# An antibody Fv against a Flavobacterium plasmid stabilization protein

The target is a plasmid stabilization protein from Flavobacterium sp., possibly a single domain of it. All structures and effects described here come from computation, not from experiment.

Target sequence: MEIIFMNSYLRALKKIKNADLILDLNKAIENVENAVTFSEILNVKKLSGFSNCYRIKVNNYRIGLVLDNNVITFVQFEHRKDIYKKFP

Starting heavy and light variable domains: VH: EVQLVESGGGLIQPGGSLRLSCVVSGFFDSLDVFSWIRQAPGKGLEWVSVIPLLDRASYADSVKGRFTISRDSSQNTLYLQMNSLRAEDTAVYYCARMEDSGLAWGQGTLVTVSS VL: DIQMTQSPSPLSASVGDRVTITCQASQDISNDLNWYQQKPGKAPKLLIHDASSLEAGVPSRFSGSGSGTDFTFTISSLQPEDIATYYCQQDYIVPVTFGGGTKVEIK

Co-folded model of the target and the binder:
Amino acid sequence: MEIIFMNSYLRALKKIKNADLILDLNKAIENVENAVTFSEILNVKKLSGFSNCYRIKVNNYRIGLVLDNNVITFVQFEHRKDIYKKFP
Amino acid sequence: EVQLVESGGGLIQPGGSLRLSCVVSGFFDSLDVFSWIRQAPGKGLEWVSVIPLLDRASYADSVKGRFTISRDSSQNTLYLQMNSLRAEDTAVYYCARMEDSGLAWGQGTLVTVSS
Amino acid sequence: DIQMTQSPSPLSASVGDRVTITCQASQDISNDLNWYQQKPGKAPKLLIHDASSLEAGVPSRFSGSGSGTDFTFTISSLQPEDIATYYCQQDYIVPVTFGGGTKVEIK
Repeated sequence: MEIIFMNSYLRALKKIKNADLILDLNKAIENVENAVTFSEILNVKKLSGFSNCYRIKVNNYRIGLVLDNNVITFVQFEHRKDIYKKFP
Repeated sequence: EVQLVESGGGLIQPGGSLRLSCVVSGFFDSLDVFSWIRQAPGKGLEWVSVIPLLDRASYADSVKGRFTISRDSSQNTLYLQMNSLRAEDTAVYYCARMEDSGLAWGQGTLVTVSS
Repeated sequence: DIQMTQSPSPLSASVGDRVTITCQASQDISNDLNWYQQKPGKAPKLLIHDASSLEAGVPSRFSGSGSGTDFTFTISSLQPEDIATYYCQQDYIVPVTFGGGTKVEIK
């Protein structure tokens, strides 16, 4: 699927120091890139109360996604306890 | 404070190749996000390429397939390999690093593509 | 890609004048808009980030405002050293994109 990165997402990634988390993050992004349809994306959940907002679980972290016109925008990356303070 | 120093620009014939280097002083993290941005003489700023985390490089359509961005963290150096150069690639090429706010810029290196 | 439309270009003004430059984004970018100053032969210098936040060491005569799609950059009293080209830059999504620039000259 086509992907777009928000700079908020990229700035959040710059703070990662854990090598294992980086590897798991890469696998999650590859899964989105290689998926032909949205249903093929692993560990994804739709956010209640929002029409096009989703999250992907990566260890104790969450990737905030927006789906629009078959394009996935990576919006935010945060620890599971903090993600919903910043996303959506 | 970060400093970025580009080099490798020069005069080249159309169809030729050049490799630009950007040496980064200070802290160089494998997670840093780097870009190449160019400016043709008398023209505005144009994004060329970005290399974020995990080396998922992206390119402007005008250079895709001809240019390759890469980095060597052991030498604190960002690269732009430019192949099949065209006259419209003539520009000052800046390397830039994403900061918490905006970009940190190098001084630029001039690439002139002319027969 | 997000298109950034900047006006006027060029701009001619006298020392002491108020100078206003506008920038329009092709979509809502929240406040993720930066302003750069570029002097001939130099790299761009960040003046304002997040639409209105002044970088450290930047004179207070520079200001910015706006959110969403419409943004404004102001020099309250133009000085001779402010002769430069000014660019807006969206900082919302990859790739970052720039306005066409506004060359400010003293008449």

Residues are numbered sequentially along each chain, without an antibody numbering scheme. Binder residues are labelled heavy or light; the others belong to the target.

The starting Fv sits across a helical face of the target. CDR-H3 lies along N7, L10, R11 and K14, while CDR-H2 reaches L13, I22, N26, I29 and E33. In CDR-H1, heavy D29 and heavy D32 form salt bridges with K17 and K14. CDR-L3 runs beside the stretch from I4 to N7, pairing with its backbone.

## 1. Heavy E99Y

Heavy E99, in CDR-H3, hydrogen-bonds to R11 through its backbone. With tyrosine there, predicted affinity falls sharply, and the starting design is kept. The mutant cannot be placed reliably, so any explanation is tentative: the ring may disturb the loop, or the negative charge may be missed near R11 and K14.

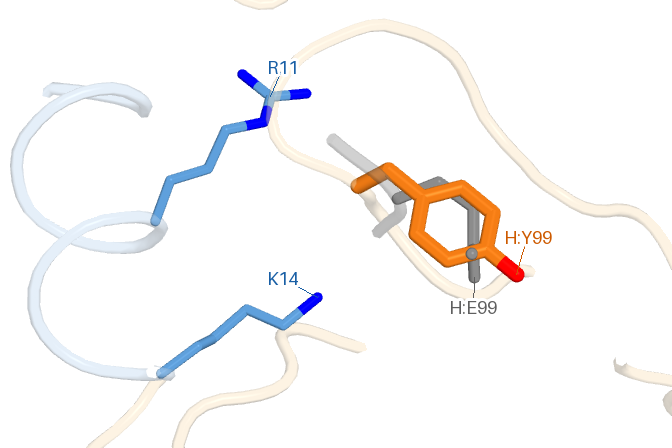
Heavy E99Y overlaid on the earlier pose near R11 and K14, with the old side chain gray, the new one orange and target residues blue. Here and below, any dashes link polar atoms that lie close in one sampled model; the description keeps to bonds found in a majority of the models.

## 2. Heavy L54S

In CDR-H2, heavy L54 rests against I22 and N26. The serine mutant is expected to be a weaker binder and is dropped. Its binding mode is uncertain, but a small polar side chain probably leaves this patch of helix uncovered.

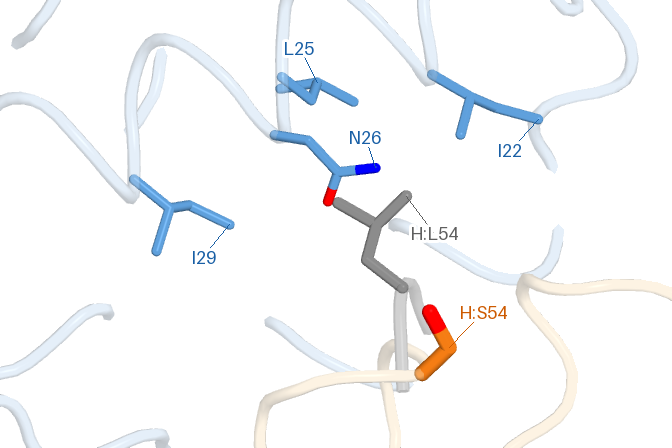
Heavy L54S beside target I22, L25, N26 and I29.

## 3. Heavy L31G

Heavy L31 of CDR-H1 nestles among K14, I16 and I22. Predicted affinity falls with glycine, so leucine stays. Again no dependable pose emerges. Glycine removes the nonpolar side chain and may also loosen the loop.

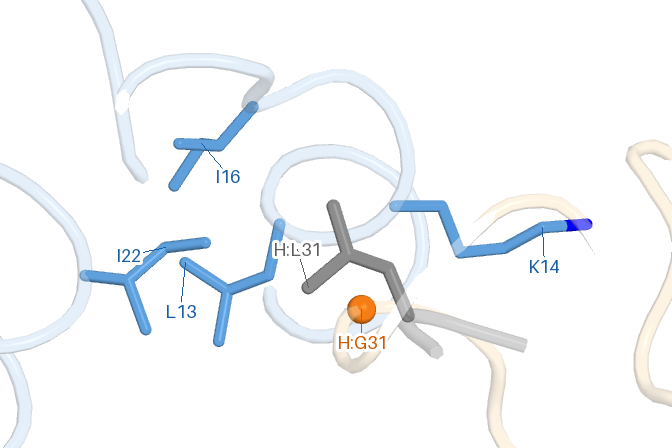
Heavy L31G with target L13, K14, I16 and I22.

## 4. Light Y92L

Light Y92, in CDR-L3, lies against M6 and shares a backbone hydrogen bond with N7. The leucine mutant is expected to be a stronger binder and becomes the best design so far. It makes the same contacts, so they do not explain the gain.

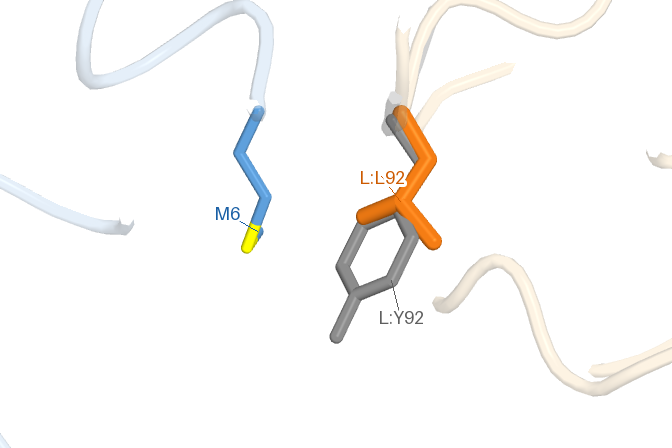
Light Y92L next to target M6.

## 5. Heavy G102Q

Heavy G102 of CDR-H3 only grazes R11. Glutamine brings a large fall in predicted affinity and is not kept. The contact with R11 remains marginal, which suggests a problem within the antibody: the loop may need glycine's flexibility or lack room for a side chain.

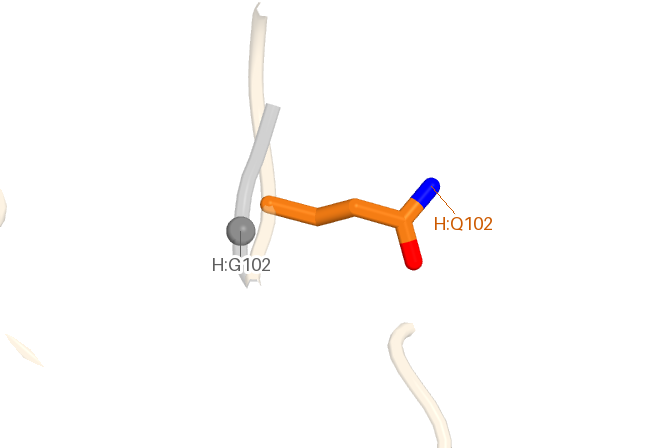
Heavy G102Q, with no target residue near enough to draw.

## 6. Light D91R

Light D91 of CDR-L3 forms a salt bridge with R11 and hydrogen-bonds to N7 through both side chain and backbone. Reversing its charge gives what is expected to be a weaker binder, and aspartate is retained.

The new arginine sits close to R11, and the backbone bonds from heavy E99 and heavy D100 to R11 disappear, although light V94 gains contact with L10. Repulsion probably unsettles the whole network around R11.

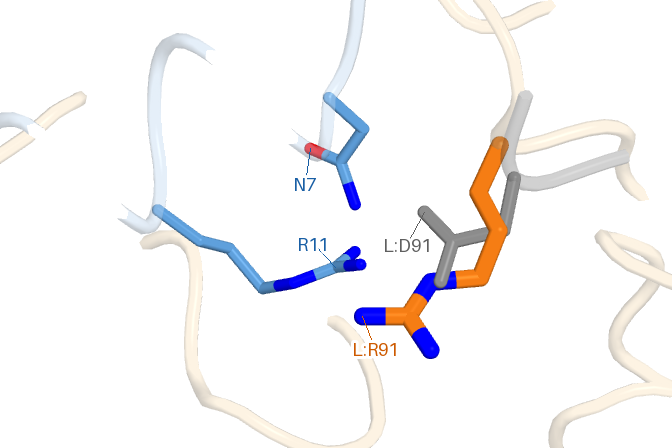
Light D91R with target N7 and R11.

## 7. Heavy R56F

In the best design so far, heavy R56 of CDR-H2 touches F5, I29 and E33, hydrogen-bonds to N26 and forms a salt bridge with E33. Phenylalanine leaves predicted affinity essentially unchanged, so arginine stays. The ring lies against I29, E30 and E33, and this packing may compensate for the lost polar bonds.

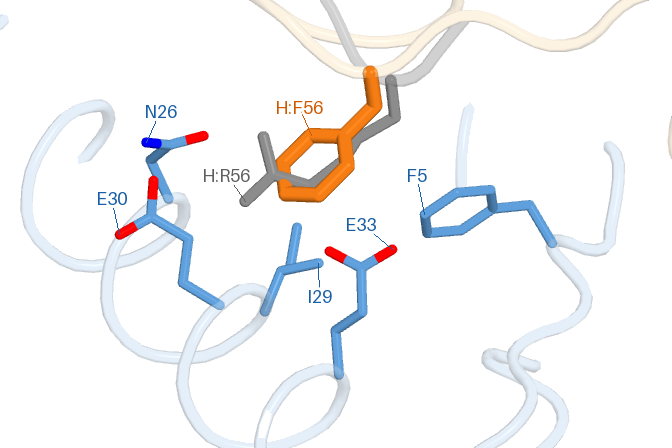
Heavy R56F among target F5, N26, I29, E30 and E33.

## 8. Heavy D100E

Heavy D100 is another CDR-H3 residue whose backbone bonds to R11. The glutamate mutant is expected to bind about as well and is not adopted. Both the bond and the charge survive, so the extra length seems to matter little.

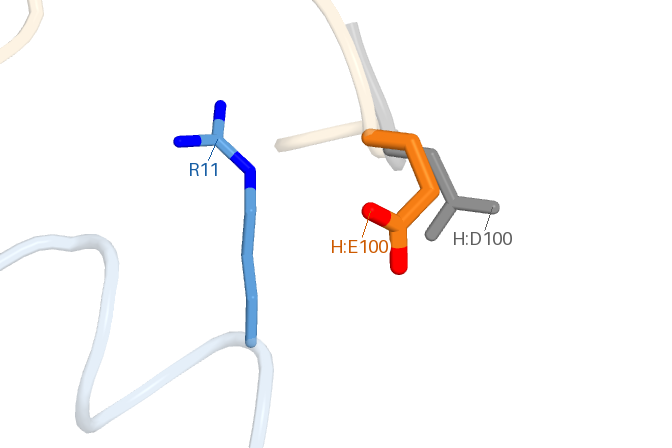
Heavy D100E beside target R11.

## 9. Heavy S30T

Heavy S30, in CDR-H1, just brushes I22. Predicted affinity holds level with threonine, and serine remains. The new residue makes no persistent target contact, as one might expect at the rim of an interface.

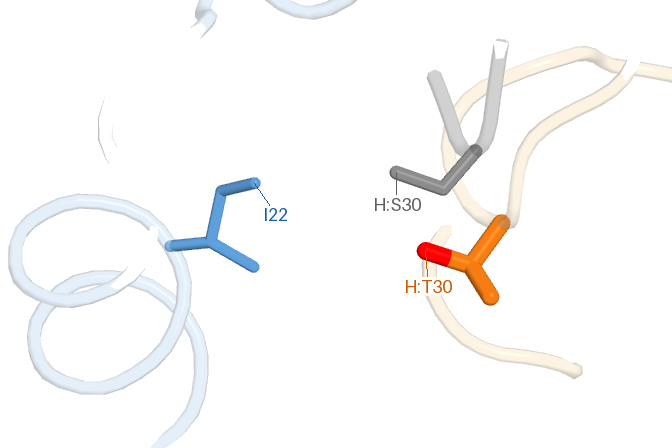
Heavy S30T near target I22.

## 10. Light L92I

Light L92 contacts M6 and pairs with the N7 backbone. Its isomer makes no real difference to predicted affinity, so leucine carries on. Isoleucine keeps both interactions, suggesting that branching is unimportant here. Elsewhere, heavy R56 loses its bond to the N26 backbone.

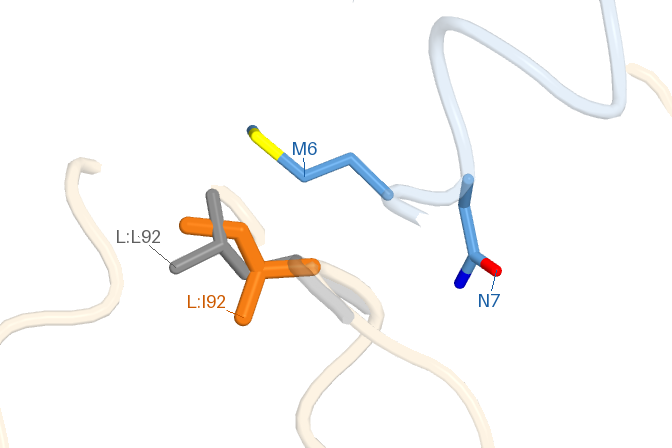
Light L92I with target M6 and N7.

## 11. Heavy L54F

This substitution returns to the leucine lying against I22 and N26. Predicted affinity rises, and the mutant, which also carries light L92, is now the best design so far.

Phenylalanine keeps those contacts and extends to I29, although heavy P52 loses contact with L10 and heavy R56 its bond to the N26 backbone. Taken with the serine result, this suggests that the helix surface rewards a large hydrophobic side chain.

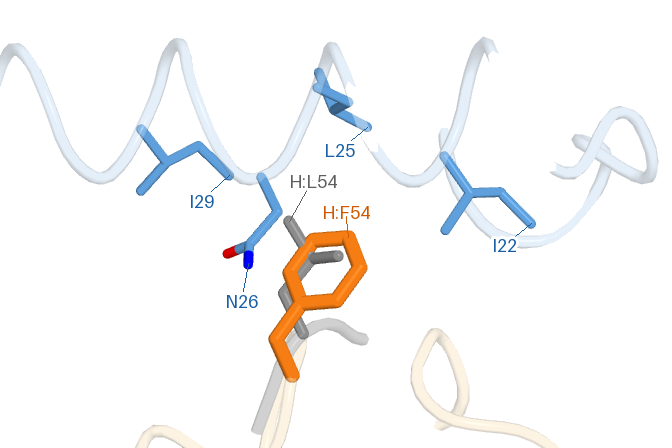
Heavy L54F against target I22, L25, N26 and I29.

## 12. Light L92Y

With heavy F54 in place, light L92, still against M6 and bonded to N7, reverts to tyrosine. The expected binding strength hardly moves, and leucine is kept. The contacts are again identical. Leucine's earlier advantage may therefore depend on the rest of the design, and is weak grounds for a general preference.

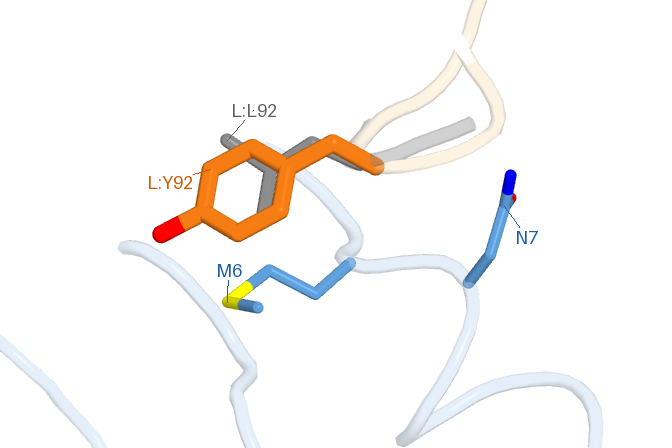
Light L92Y next to target M6 and N7.

## 13. Heavy M98E

Heavy M98 of CDR-H3 fits against N7, L10 and R11, with a backbone bond to K14. The glutamate mutant is expected to be a weaker binder and is set aside.

It keeps the K14 bond and adds a hydrogen bond to N7, and heavy R97 no longer sits near the like-charged K14. Methionine's packing is gone, however. Covering L10 apparently counts for more, despite the basic residues nearby.

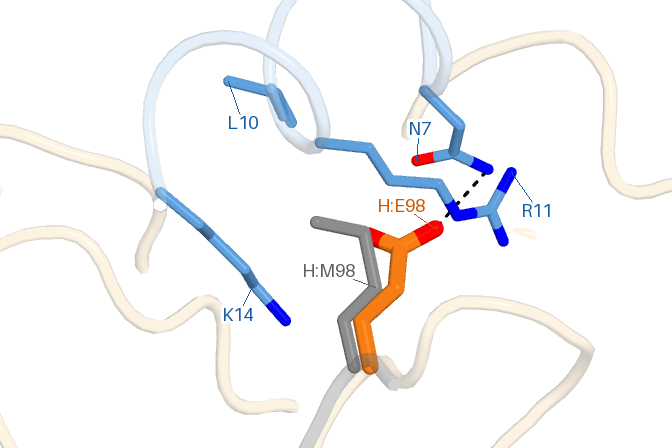
Heavy M98E among target N7, L10, R11 and K14.

## 14. Light I93F

Light I93, in CDR-L3, covers I4 and M6. Predicted affinity is much the same with phenylalanine, so isoleucine stays. The ring covers the same residues, while light V94 trades its backbone bond with F5 for one to N7. Extra bulk seems to be accommodated without benefit.

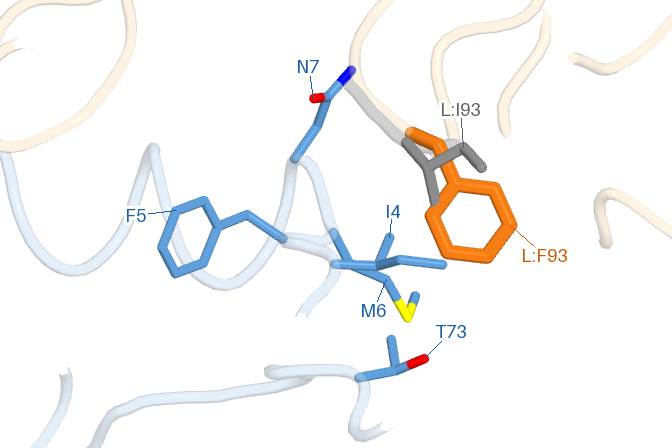
Light I93F with target I4, F5, M6, N7 and T73.

## 15. Light V94S

Light V94 of CDR-L3 pairs backbone to backbone with F5. With serine, predicted affinity rises, and the substitution is kept.

The F5 bond persists and serine adds no contact of its own. Heavy P52 regains L10, while heavy F54 loses I29. The smaller residue may let the Fv settle slightly differently, but the contacts give no clear explanation.

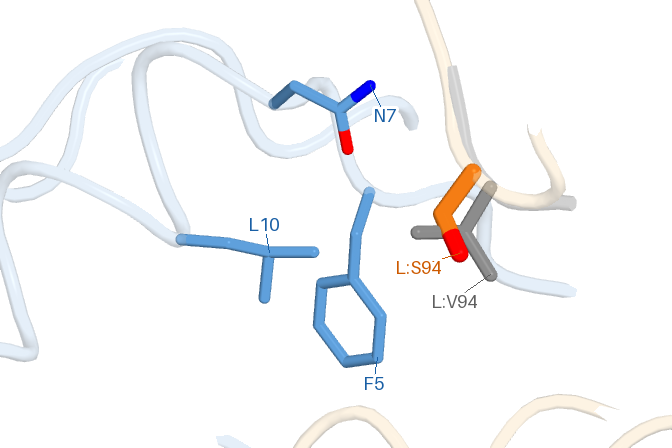
Light V94S near target F5, N7 and L10.

## What this target wants from a binder

The best design overall combines heavy L54F with light Y92L and light V94S. It has a confidently modelled interface and is expected to be a much stronger binder than the starting Fv.

Final sequences: VH: EVQLVESGGGLIQPGGSLRLSCVVSGFFDSLDVFSWIRQAPGKGLEWVSVIPLFDRASYADSVKGRFTISRDSSQNTLYLQMNSLRAEDTAVYYCARMEDSGLAWGQGTLVTVSS VL: DIQMTQSPSPLSASVGDRVTITCQASQDISNDLNWYQQKPGKAPKLLIHDASSLEAGVPSRFSGSGSGTDFTFTISSLQPEDIATYYCQQDLISPVTFGGGTKVEIK

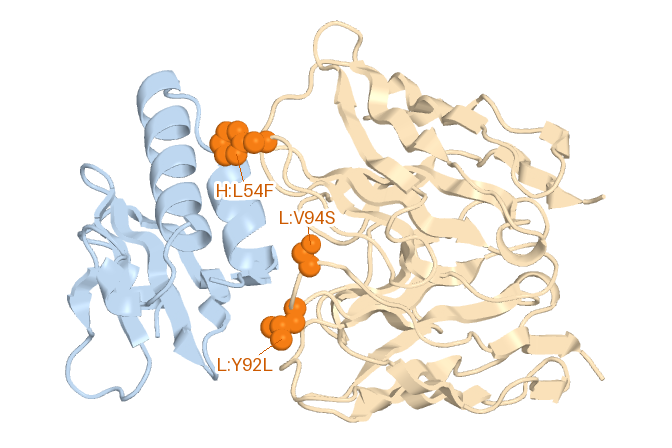
The final complex, with the target pale blue, the binder pale orange and the substituted side chains as orange spheres.

The predictions favor hydrophobic cover on the helices: methionine at heavy 98 over L10, leucine at heavy 31 against I22, and a large side chain such as phenylalanine at heavy 54 over I22 and N26. They also favor aspartate at light 91 facing R11, supported by backbone bonds from the acidic heavy 99 and 100.

CDR-L3 keeps its backbone pairing with F5 and N7 in the best design. Serine is preferred to valine at light 94, while light 92 and 93 accept aliphatic or aromatic residues against the I4 and M6 surface. Heavy 56 tolerates arginine or phenylalanine.

The predictions argue against a positive charge at light 91, trimming heavy 31 or 54, and glutamate at heavy 98. The steepest predicted losses come from tyrosine at heavy 99 and glutamine at heavy 102, so CDR-H3 deserves care even where its side chains make little contact with the target.